Biochemist: Our target is an actinomycete shikimate kinase. The site mixes exposed hydrophobic side chains with acids, arginines and a glycine-rich loop. How does a 91-residue minibinder cover the greasy parts while accommodating the polar ones?

The target sequence: MTVNRKRIKSRPAAVLIGFMGAGKSTVGKLVAELLGVDFVDADEEIVRVVGRSIPEIFAEDGAPAFRDIERRVVLDLLTRGGVVSLGGGAVMTTAIADALAEHRVVYLSIDPAEGYARAQGSDRPLLAGEDPETRYRELLNERHDTYAGLATVAVDAGAGSAEQVADAVVAALADYLIPERNFP

The starting binder: MTVEEIVALFFEEYEDEVREAKKEAGGNELIYLMKLAVLFRKYLDENPDDEPEEEYDTIREFLDYAISSDNVVEFLSGFLFSSPEIKKKYA

Here is the predicted structure of the unmutated complex.
């Protein structure tokens, strides 16, 4: 009997989603090292493929053109191996969100105040009344349910160092597959 | 109007607010750029475009994309300070 093997496409070992301050690139590189695979940042891949910065694409071509480029690049990355981190807004594109249903998606969650503090390079958040922190919190809160709904697993990015978070990501993927596969 | 022309008008018309934002940021580049993003959104809301809103919508979508990104500093500075004159004066 001849087994007809489907040849071809890899898929990422993990796809990281989450908001600014969660550390997707740093954690993603560490997860890739732990798993012995390559790491790709989708925003960097867009820049590499197009040869223009993301601000330039938006300013010169507009948001719809950017979303078309992002969709094509992300969907291609999802056919490869490695660890992929997505831009914070990528999941708002329906075709990307639909494709993620077939993938191991890790949501790196973070409390809005901690995420904002990390992004600014300070452990101390600014005083109340900072318009930028309010906008950060509003946008993160708007996206949280979308991230959580797409995720195979969620990992608290605020729970420790980037190394500890990366260890937790690898452990969560293993625990997710083992418990769910063993339950009838 | 192009996105570049709208950015230039924002800096021209909100010059005092931009300088105050820089002072309030106290040398923290992320805080400054985030304050500018908030100000720019306010500018767009207070100055509705008489022409098609595609450029305004693109700017709003970009600002949200940048704020959600780990590359927020690169994205906002590359967008707001793309003009050498604006960069020299306000960056």
């Amino acid at each position: 009997m001849t087994v007809n093997r489907k040849r071809i496409k890899s898929r990422p070992a993990a796809v990281l989603i989450g908001f600014m301050g969660a550390g997707k690139s740093t954690v993603g590189k560490l997860v890739a090292e732990l798993l012995g695979v390559d790491f790709v940042d989708a925003d960097e891949e867009i820049v590499r493929v197009v040869g223009r910065s993301i601000p330039e694409i938006f300013a010169e071509d507009g948001a719809p053109a950017f979303r078309d480029i992002e969709r094509r690049v992300v969907l291609d990355l999802l056919t490869r191996g490695g660890v992929v981190s997505l831009g914070g807004g990528a999941v708002m594109t329906t075709a990307i969100a639909d494709a993620l249903a077939e993938h191991r998606v890790v949501y790196l969650s973070i409390d809005p105040a901690e995420g904002y503090a990390r992004a600014q390079g300070s452990d101390r958040p600014l005083l109340a009344g900072e318009d930028p922190e309010t906008r950060y919190r509003e946008l993160l809160n708007e996206r949280h349910d979308t991230y959580a709904g797409l995720a195979t697993v969620a990992v608290d990015a605020g729970a420790g160092s980037a190394e500890q978070v990366a260890d937790a990501v690898v452990a969560a993927l293993a625990d997710y597959l083992i418990p769910e596969r063993n339950f009838p | 109007m192009t996105v570049e022309e709208i950015v230039a008008l924002f800096f021209e018309e909100y010059e005092d607010e931009v300088r105050e934002a820089k002072k309030e940021a106290g040398g923290n580049e992320l805080i400054y750029l985030m304050k500018l993003a908030v100000l720019f959104r306010k500018y767009l809301d207070e100055n509705p475009d008489d022409e098609p809103e595609e450029e305004y919508d693109t700017i709003r979508e970009f600002l949200d994309y940048a704020i959600s990104s780990d590359n927020v500093v690169e994205f906002l500075s590359g967008f707001l300070f793309s003009s050498p004159e604006i960069k020299k004066k306000y960056a």

Structural biologist: Mainly through its second, third and fourth helices. All structures and outcomes here come from computation, not experimental measurement. Each round makes swaps in the parent sequence, meaning the best binder so far.

Biochemist: Can the Met34Ser/Thr58Leu variant out-bind the parent sequence?

Structural biologist: No, it is predicted to fall far short, with no reliable binding pose. Met34, in helix 2, lay against the target's Pro132. Thr58, in helix 3, touched target Phe58 and Gly62 and hydrogen-bonded to the Ala63 backbone. Serine has less reach and leucine lacks a hydroxyl, so either could be responsible.

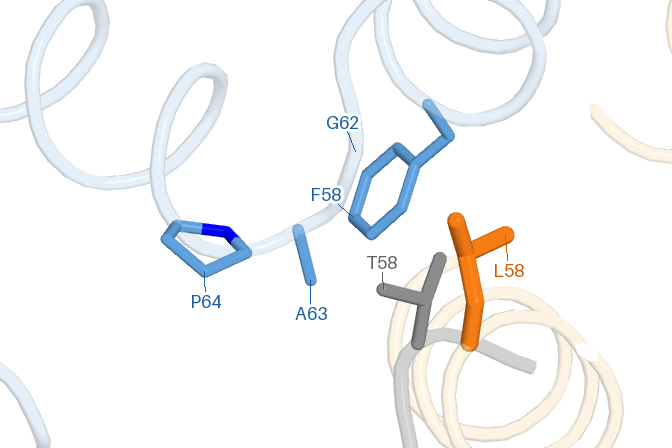
Thr58Leu beside target Phe58, Gly62 and Ala63, with the old side chain gray, the new one orange and the target's residues blue. The close-ups each come from a single predicted structure, whose polar contacts are dashed; a bond that most other predictions lack is treated as absent in the text.

Biochemist: Would Phe79Leu bind less well?

Structural biologist: Yes, less well in the prediction. Phe79, in helix 4, rests on the target's Pro55 and Ala59. Leucine only grazes them, probably being too small to cover this patch.

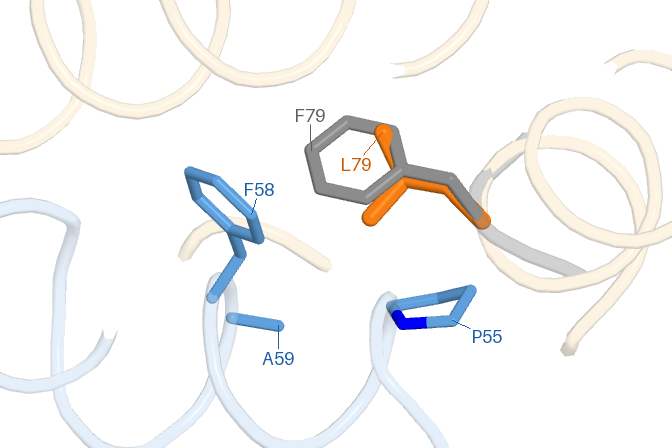
Phe79Leu near target Pro55, Phe58 and Ala59.

Biochemist: Would binding be better or worse after Glu61Asp/Phe62Tyr?

Structural biologist: Much worse, apparently, and no dependable pose is predicted. In helix 3, Glu61 formed a salt bridge with target Arg67, while Phe62 covered target Pro55 and Phe58. A shorter acid might miss the arginine, or the added hydroxyl might fit poorly.

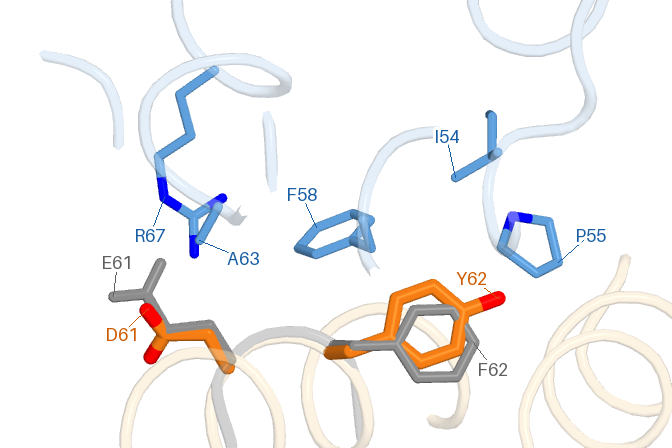
Glu61Asp/Phe62Tyr with target Pro55, Phe58, Ala63 and Arg67.

Biochemist: Can Asp70Ala/Phe75Gly beat the parent sequence?

Structural biologist: No, it is computed to be far weaker, and its placement is uncertain. Loop residue Asp70 hydrogen-bonded to the backbone of target Gly21 and Lys24. Phe75, in helix 4, lay against target Asp43, Ile54 and Pro55. Both carboxylate and ring disappear, so their costs cannot be separated.

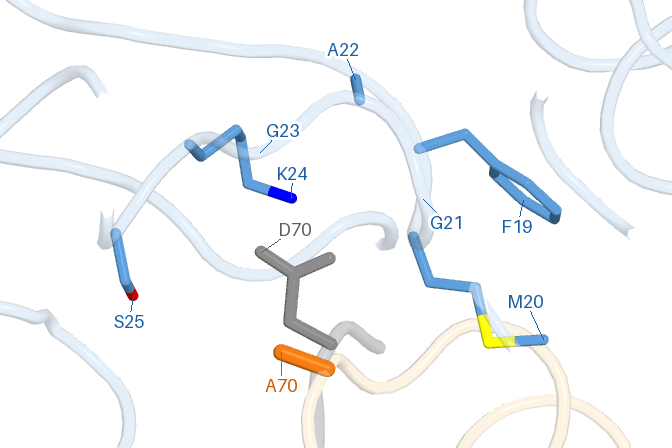
Asp70Ala beside the target's Gly21 to Lys24 stretch.

Biochemist: Would Glu61Gln/Phe75Gly weaken binding?

Structural biologist: Yes, greatly, by prediction. Neutral Gln61 still touches target Ala63 but loses the Arg67 salt bridge, and Gly75 merely brushes target Pro55. The binder shifts, and its Leu30, Thr58 and Phe79 lose contacts too. Either swap could contribute.

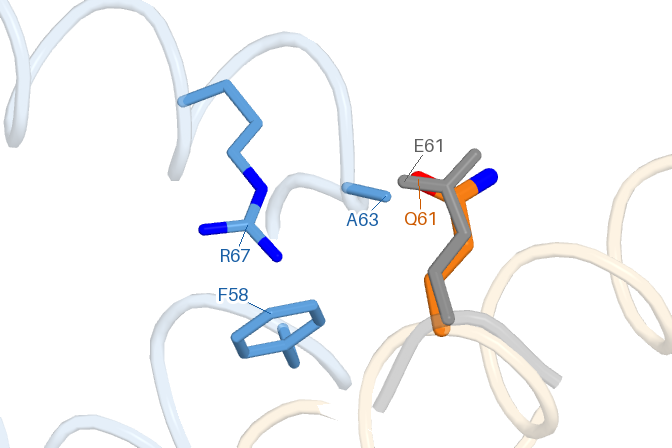
Glu61Gln near target Phe58, Ala63 and Arg67.

Biochemist: Better or worse with Phe62Tyr alone?

Structural biologist: Far worse, the model says. Tyrosine keeps the target's Pro55 and Phe58 and reaches Ile54, but the binder's Phe75 loses Pro55. I infer that the hydroxyl crowds a hydrophobic cluster without finding a hydrogen-bond partner.

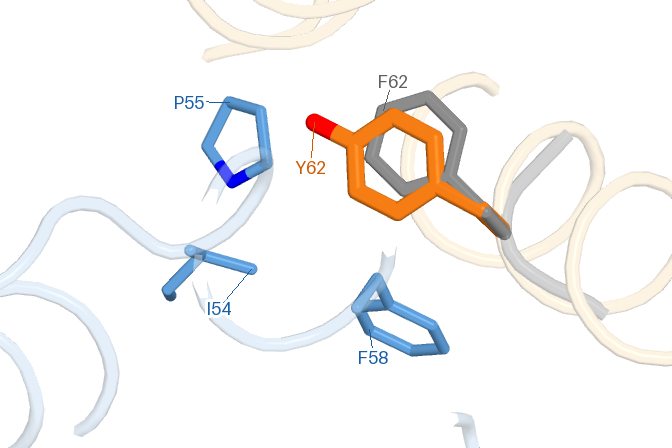
Phe62Tyr against target Ile54, Pro55 and Phe58.

Biochemist: Can Phe75Leu out-bind the parent sequence?

Structural biologist: No, it is expected to trail badly. Leucine retains target Ile54 and Pro55 but loses Asp43, and a new contact between binder Ile67 and target Arg135 doesn't compensate. The broad, flat ring seems to matter beyond simple hydrophobicity.

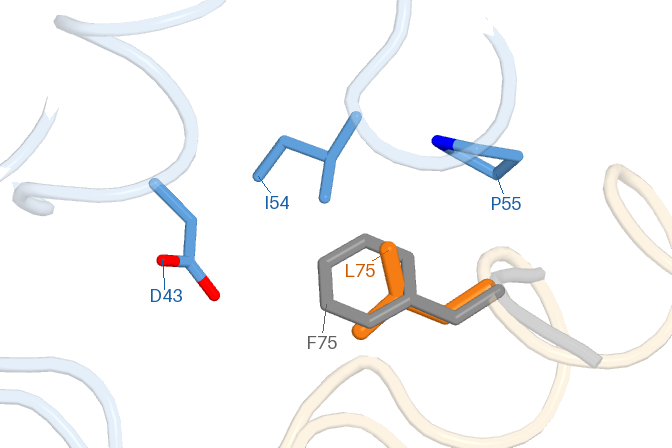
Phe75Leu with target Asp43, Ile54 and Pro55.

Biochemist: Would Asp70Asn/Val72Tyr bind less well?

Structural biologist: Yes, predicted binding drops sharply. Asn70 loses the hydrogen bonds to target Gly21 and Lys24, while Tyr72, in helix 4, touches target Met20 as valine did. Backbone NH groups in such loops suit anions, so the lost charge is a plausible cause, though tyrosine's bulk could also hurt.

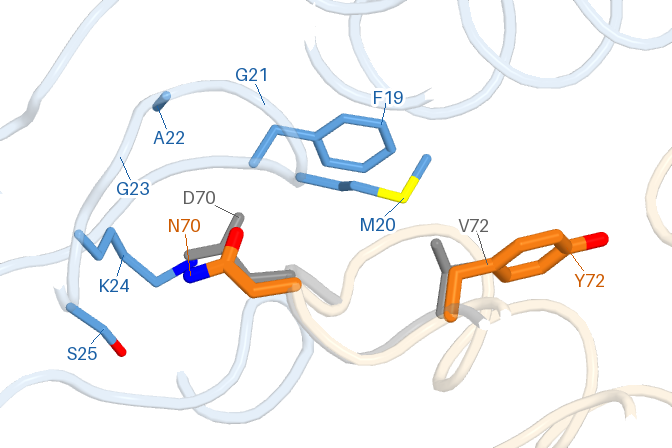
Asp70Asn/Val72Tyr near target Met20, Gly21 and Lys24.

Biochemist: Would binding be better or worse after Glu20Lys/Asn71Lys?

Structural biologist: Better, as modelled, so this becomes the parent sequence. Loop residue Asn71 hardly reached the target's Asp41 and Asp43. Lys71 forms a salt bridge with Asp41 and lies along Glu44, setting a long cation against an acidic patch. Binder position 20, in helix 1, has no lasting contact either way, so Lys71 is the likelier contributor, though it isn't tested alone.

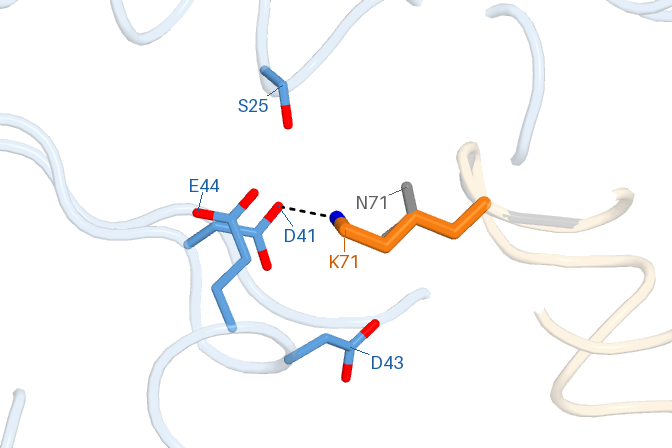
Asn71Lys beside target Asp41, Asp43 and Glu44.

Biochemist: Can Ile31Val/Lys35His out-bind this new parent sequence?

Structural biologist: Yes, the prediction says it can, and both helix 2 swaps carry forward. Val31 keeps target Gln120 but gives up Leu126. His35 keeps target Pro132 and adds Leu127, while binder Glu61 gains target Phe58. A compact ring may suit that nonpolar surface better than lysine, but the credit belongs to the pair.

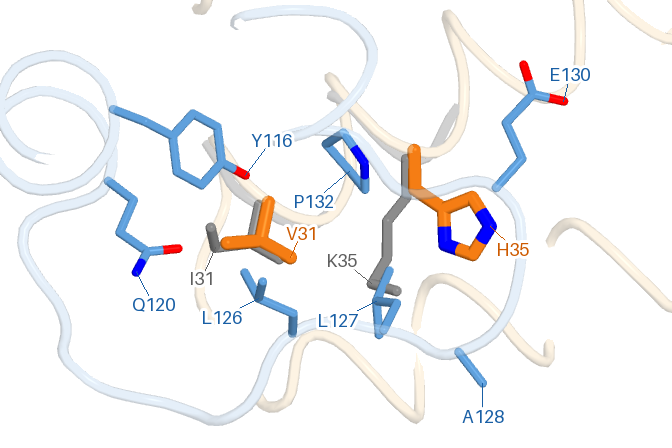
Ile31Val/Lys35His with target Gln120, Leu126, Leu127 and Pro132.

Biochemist: Would Ser69Leu/Phe75Ala bind less well?

Structural biologist: Yes, far less well by computation, and no convincing pose emerges. Loop residue Ser69 only skimmed target Met20 and Asp43. Alanine removes the ring covering target Asp43, Ile54 and Pro55, which makes it my suspect, but Leu69 may also interfere.

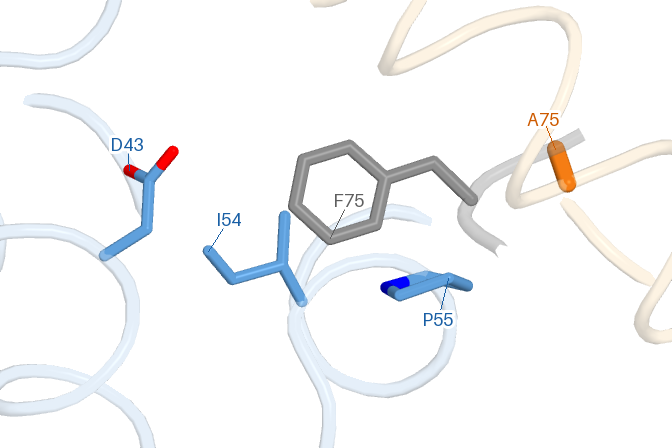
Phe75Ala near target Asp43, Ile54 and Pro55, with the variant overlaid on the earlier design's pose.

Biochemist: And Phe75Leu in the current parent sequence, better or worse?

Structural biologist: Worse again in the prediction, though less severely. Leucine once more holds target Ile54 and Pro55 and misses Asp43, even as binder Asp70 gains a hydrogen bond to target Lys24. The preference for phenylalanine holds in both backgrounds.

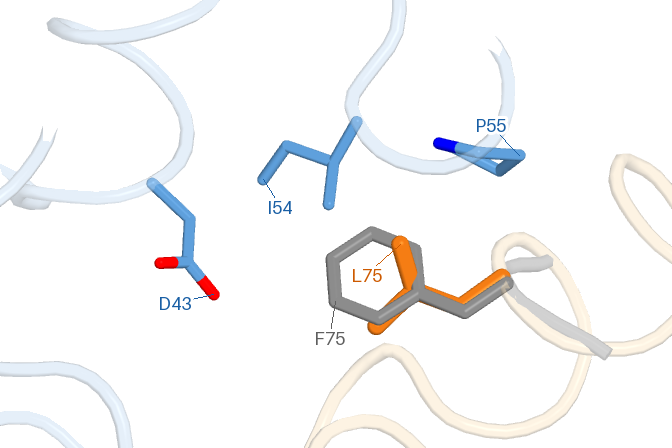
Phe75Leu against target Asp43, Ile54 and Pro55.

Biochemist: Can Ala25Pro/His35Tyr beat the parent sequence?

Structural biologist: No, it is predicted to fall short. Tyr35 touches target Leu127 and Pro132 just as histidine did, and binder position 25 stays off the interface, so contacts don't explain it. Proline might disturb helix 1, but that is conjecture.

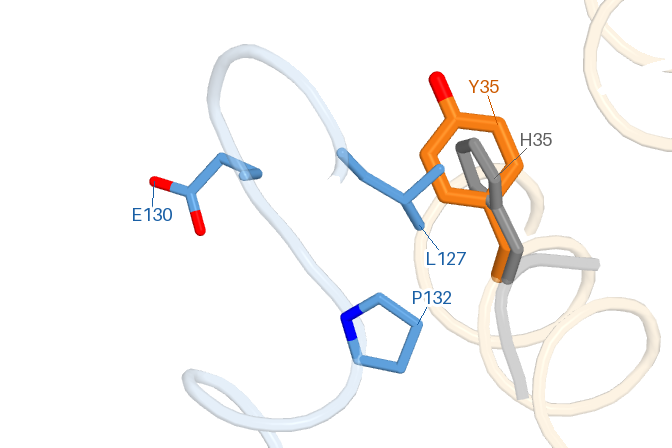
His35Tyr near target Leu127, Glu130 and Pro132.

Biochemist: Would Val72Thr weaken binding?

Structural biologist: No, it should bind about as well, according to the model. Threonine has nearly valine's shape and still meets target Met20. Binder Asp70 trades its backbone partner from target Gly21 to Lys24. With no gain, Val72 stays.

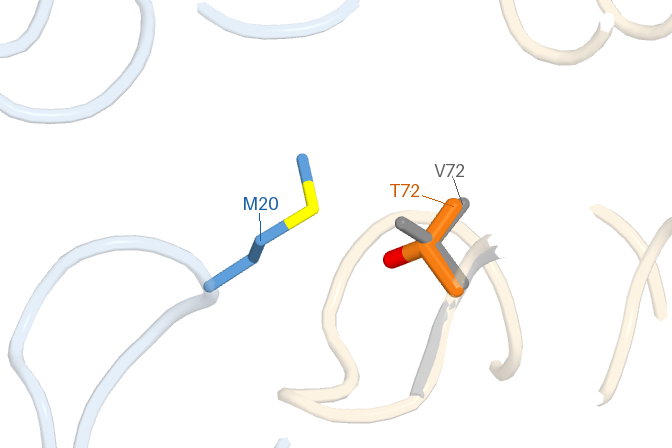
Val72Thr beside target Met20.

Biochemist: Better or worse after Glu24Val?

Structural biologist: Worse, the computation suggests. Both side chains touch target Leu127 from helix 1, so the contacts offer no explanation. Valine's lower helix propensity, or the lost charge, might be involved.

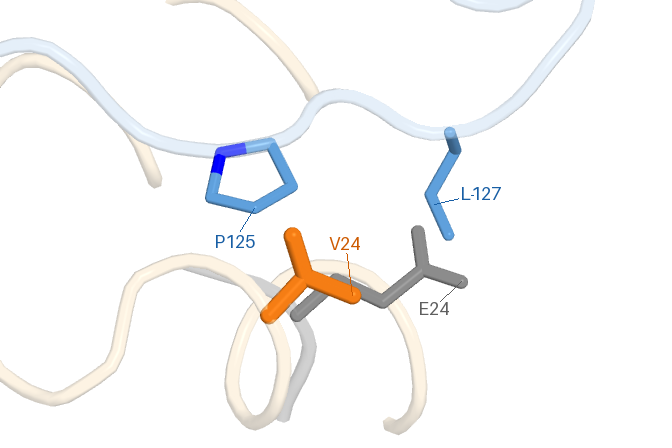
Glu24Val near target Pro125 and Leu127.

Biochemist: Can Arg41Ser/Ser68Asn out-bind the parent sequence?

Structural biologist: No, they are predicted to tie, so neither swap is kept. Ser41, in helix 2, removes a positive charge near target Arg135. Asn68, in helix 3, keeps target Phe19 and Gly88 and leans on Arg143, but loses the backbone hydrogen bond with Met20. Meanwhile binder Asp64 switches its salt bridge from target Arg135 to Arg143. Gains and losses may simply cancel.

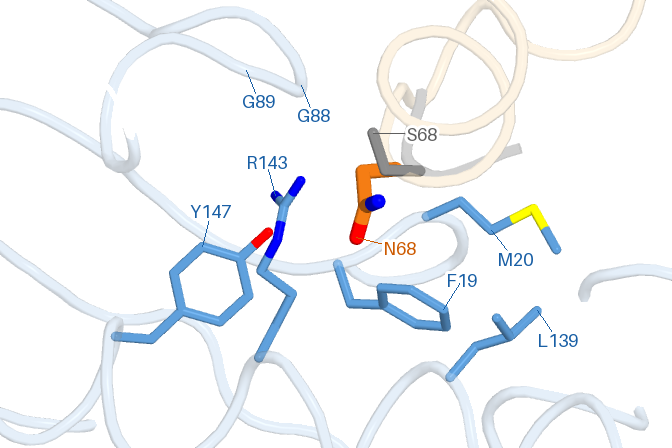
Ser68Asn among target Phe19, Met20, Gly88 and Arg143.

Biochemist: Would Leu30Phe bind less well?

Structural biologist: No, it is expected to bind better, and it enters the parent sequence. Leu30, in helix 2, touched target Ala119 and Gln120. Phenylalanine keeps those and extends to Met20 and Tyr116, while binder Val38 gains target Pro132. The ring probably fills hydrophobic space that leucine left open.

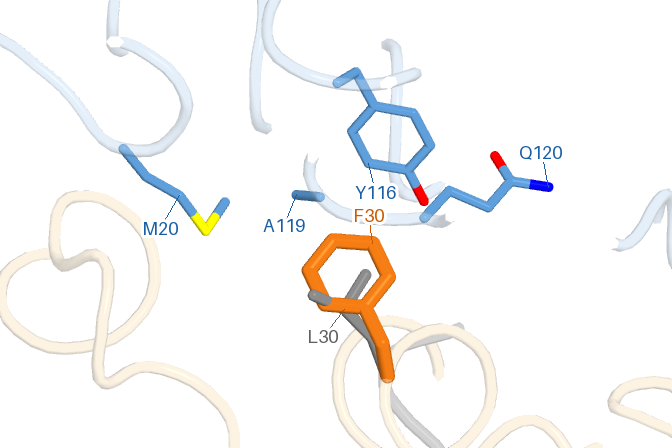
Leu30Phe with target Met20, Tyr116, Ala119 and Gln120.

Biochemist: Would binding be better or worse after Val31Leu?

Structural biologist: Neither, the predictions are similar. Leucine keeps target Gln120 and loses Pro125, so the extra carbon seems to buy nothing. Val31 remains.

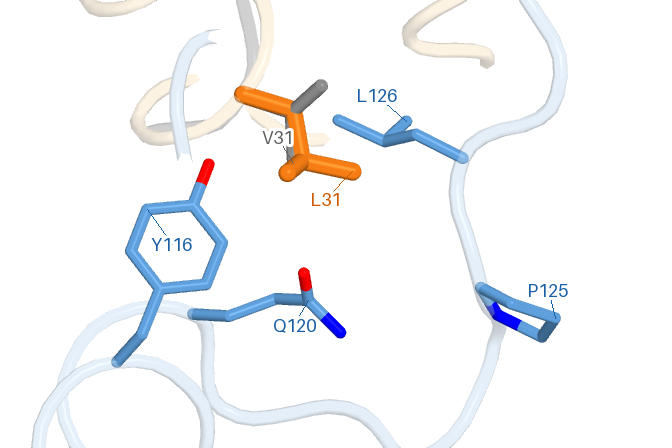
Val31Leu near target Gln120, Pro125 and Leu126.

Biochemist: Which design comes out best overall?

Structural biologist: The one carrying Glu20Lys/Leu30Phe/Ile31Val/Lys35His/Asn71Lys. It is predicted to bind far better than the starting binder, and its interface is modelled with confidence.

Its sequence: MTVEEIVALFFEEYEDEVRKAKKEAGGNEFVYLMHLAVLFRKYLDENPDDEPEEEYDTIREFLDYAISSDKVVEFLSGFLFSSPEIKKKYA

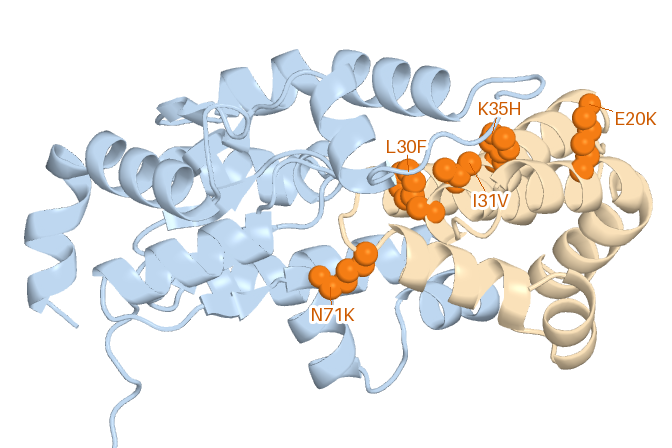
The final complex, with the target pale blue, the binder pale orange and side chains that differ from the start as orange spheres.

Biochemist: So what does this target want from a binder?

Structural biologist: The predictions favor phenylalanines at binder positions 62, 75 and 79, covering the target's Ile54, Pro55, Phe58 and Ala59, and another at 30, reaching target Met20 and Tyr116. Binder Tyr65 also sits in the first cluster and hydrogen-bonds to target Asp43, though it is never varied.

Around these rings, they favor complementary polar groups: binder Lys71 by target Asp41, Glu61 by target Arg67, and Asp70 against the glycine-rich loop. Those positions change only in paired swaps, so the evidence is softer, as it is for keeping binder Met34 and Thr58 and for Val31 with His35. Position 31 tolerates leucine, and 72 threonine.

They argue against shrinking the rings at 75 or 79, adding a hydroxyl at 62, or putting valine at 24, and, more tentatively, against neutralizing the acids at 61 and 70 or placing proline in helix 1.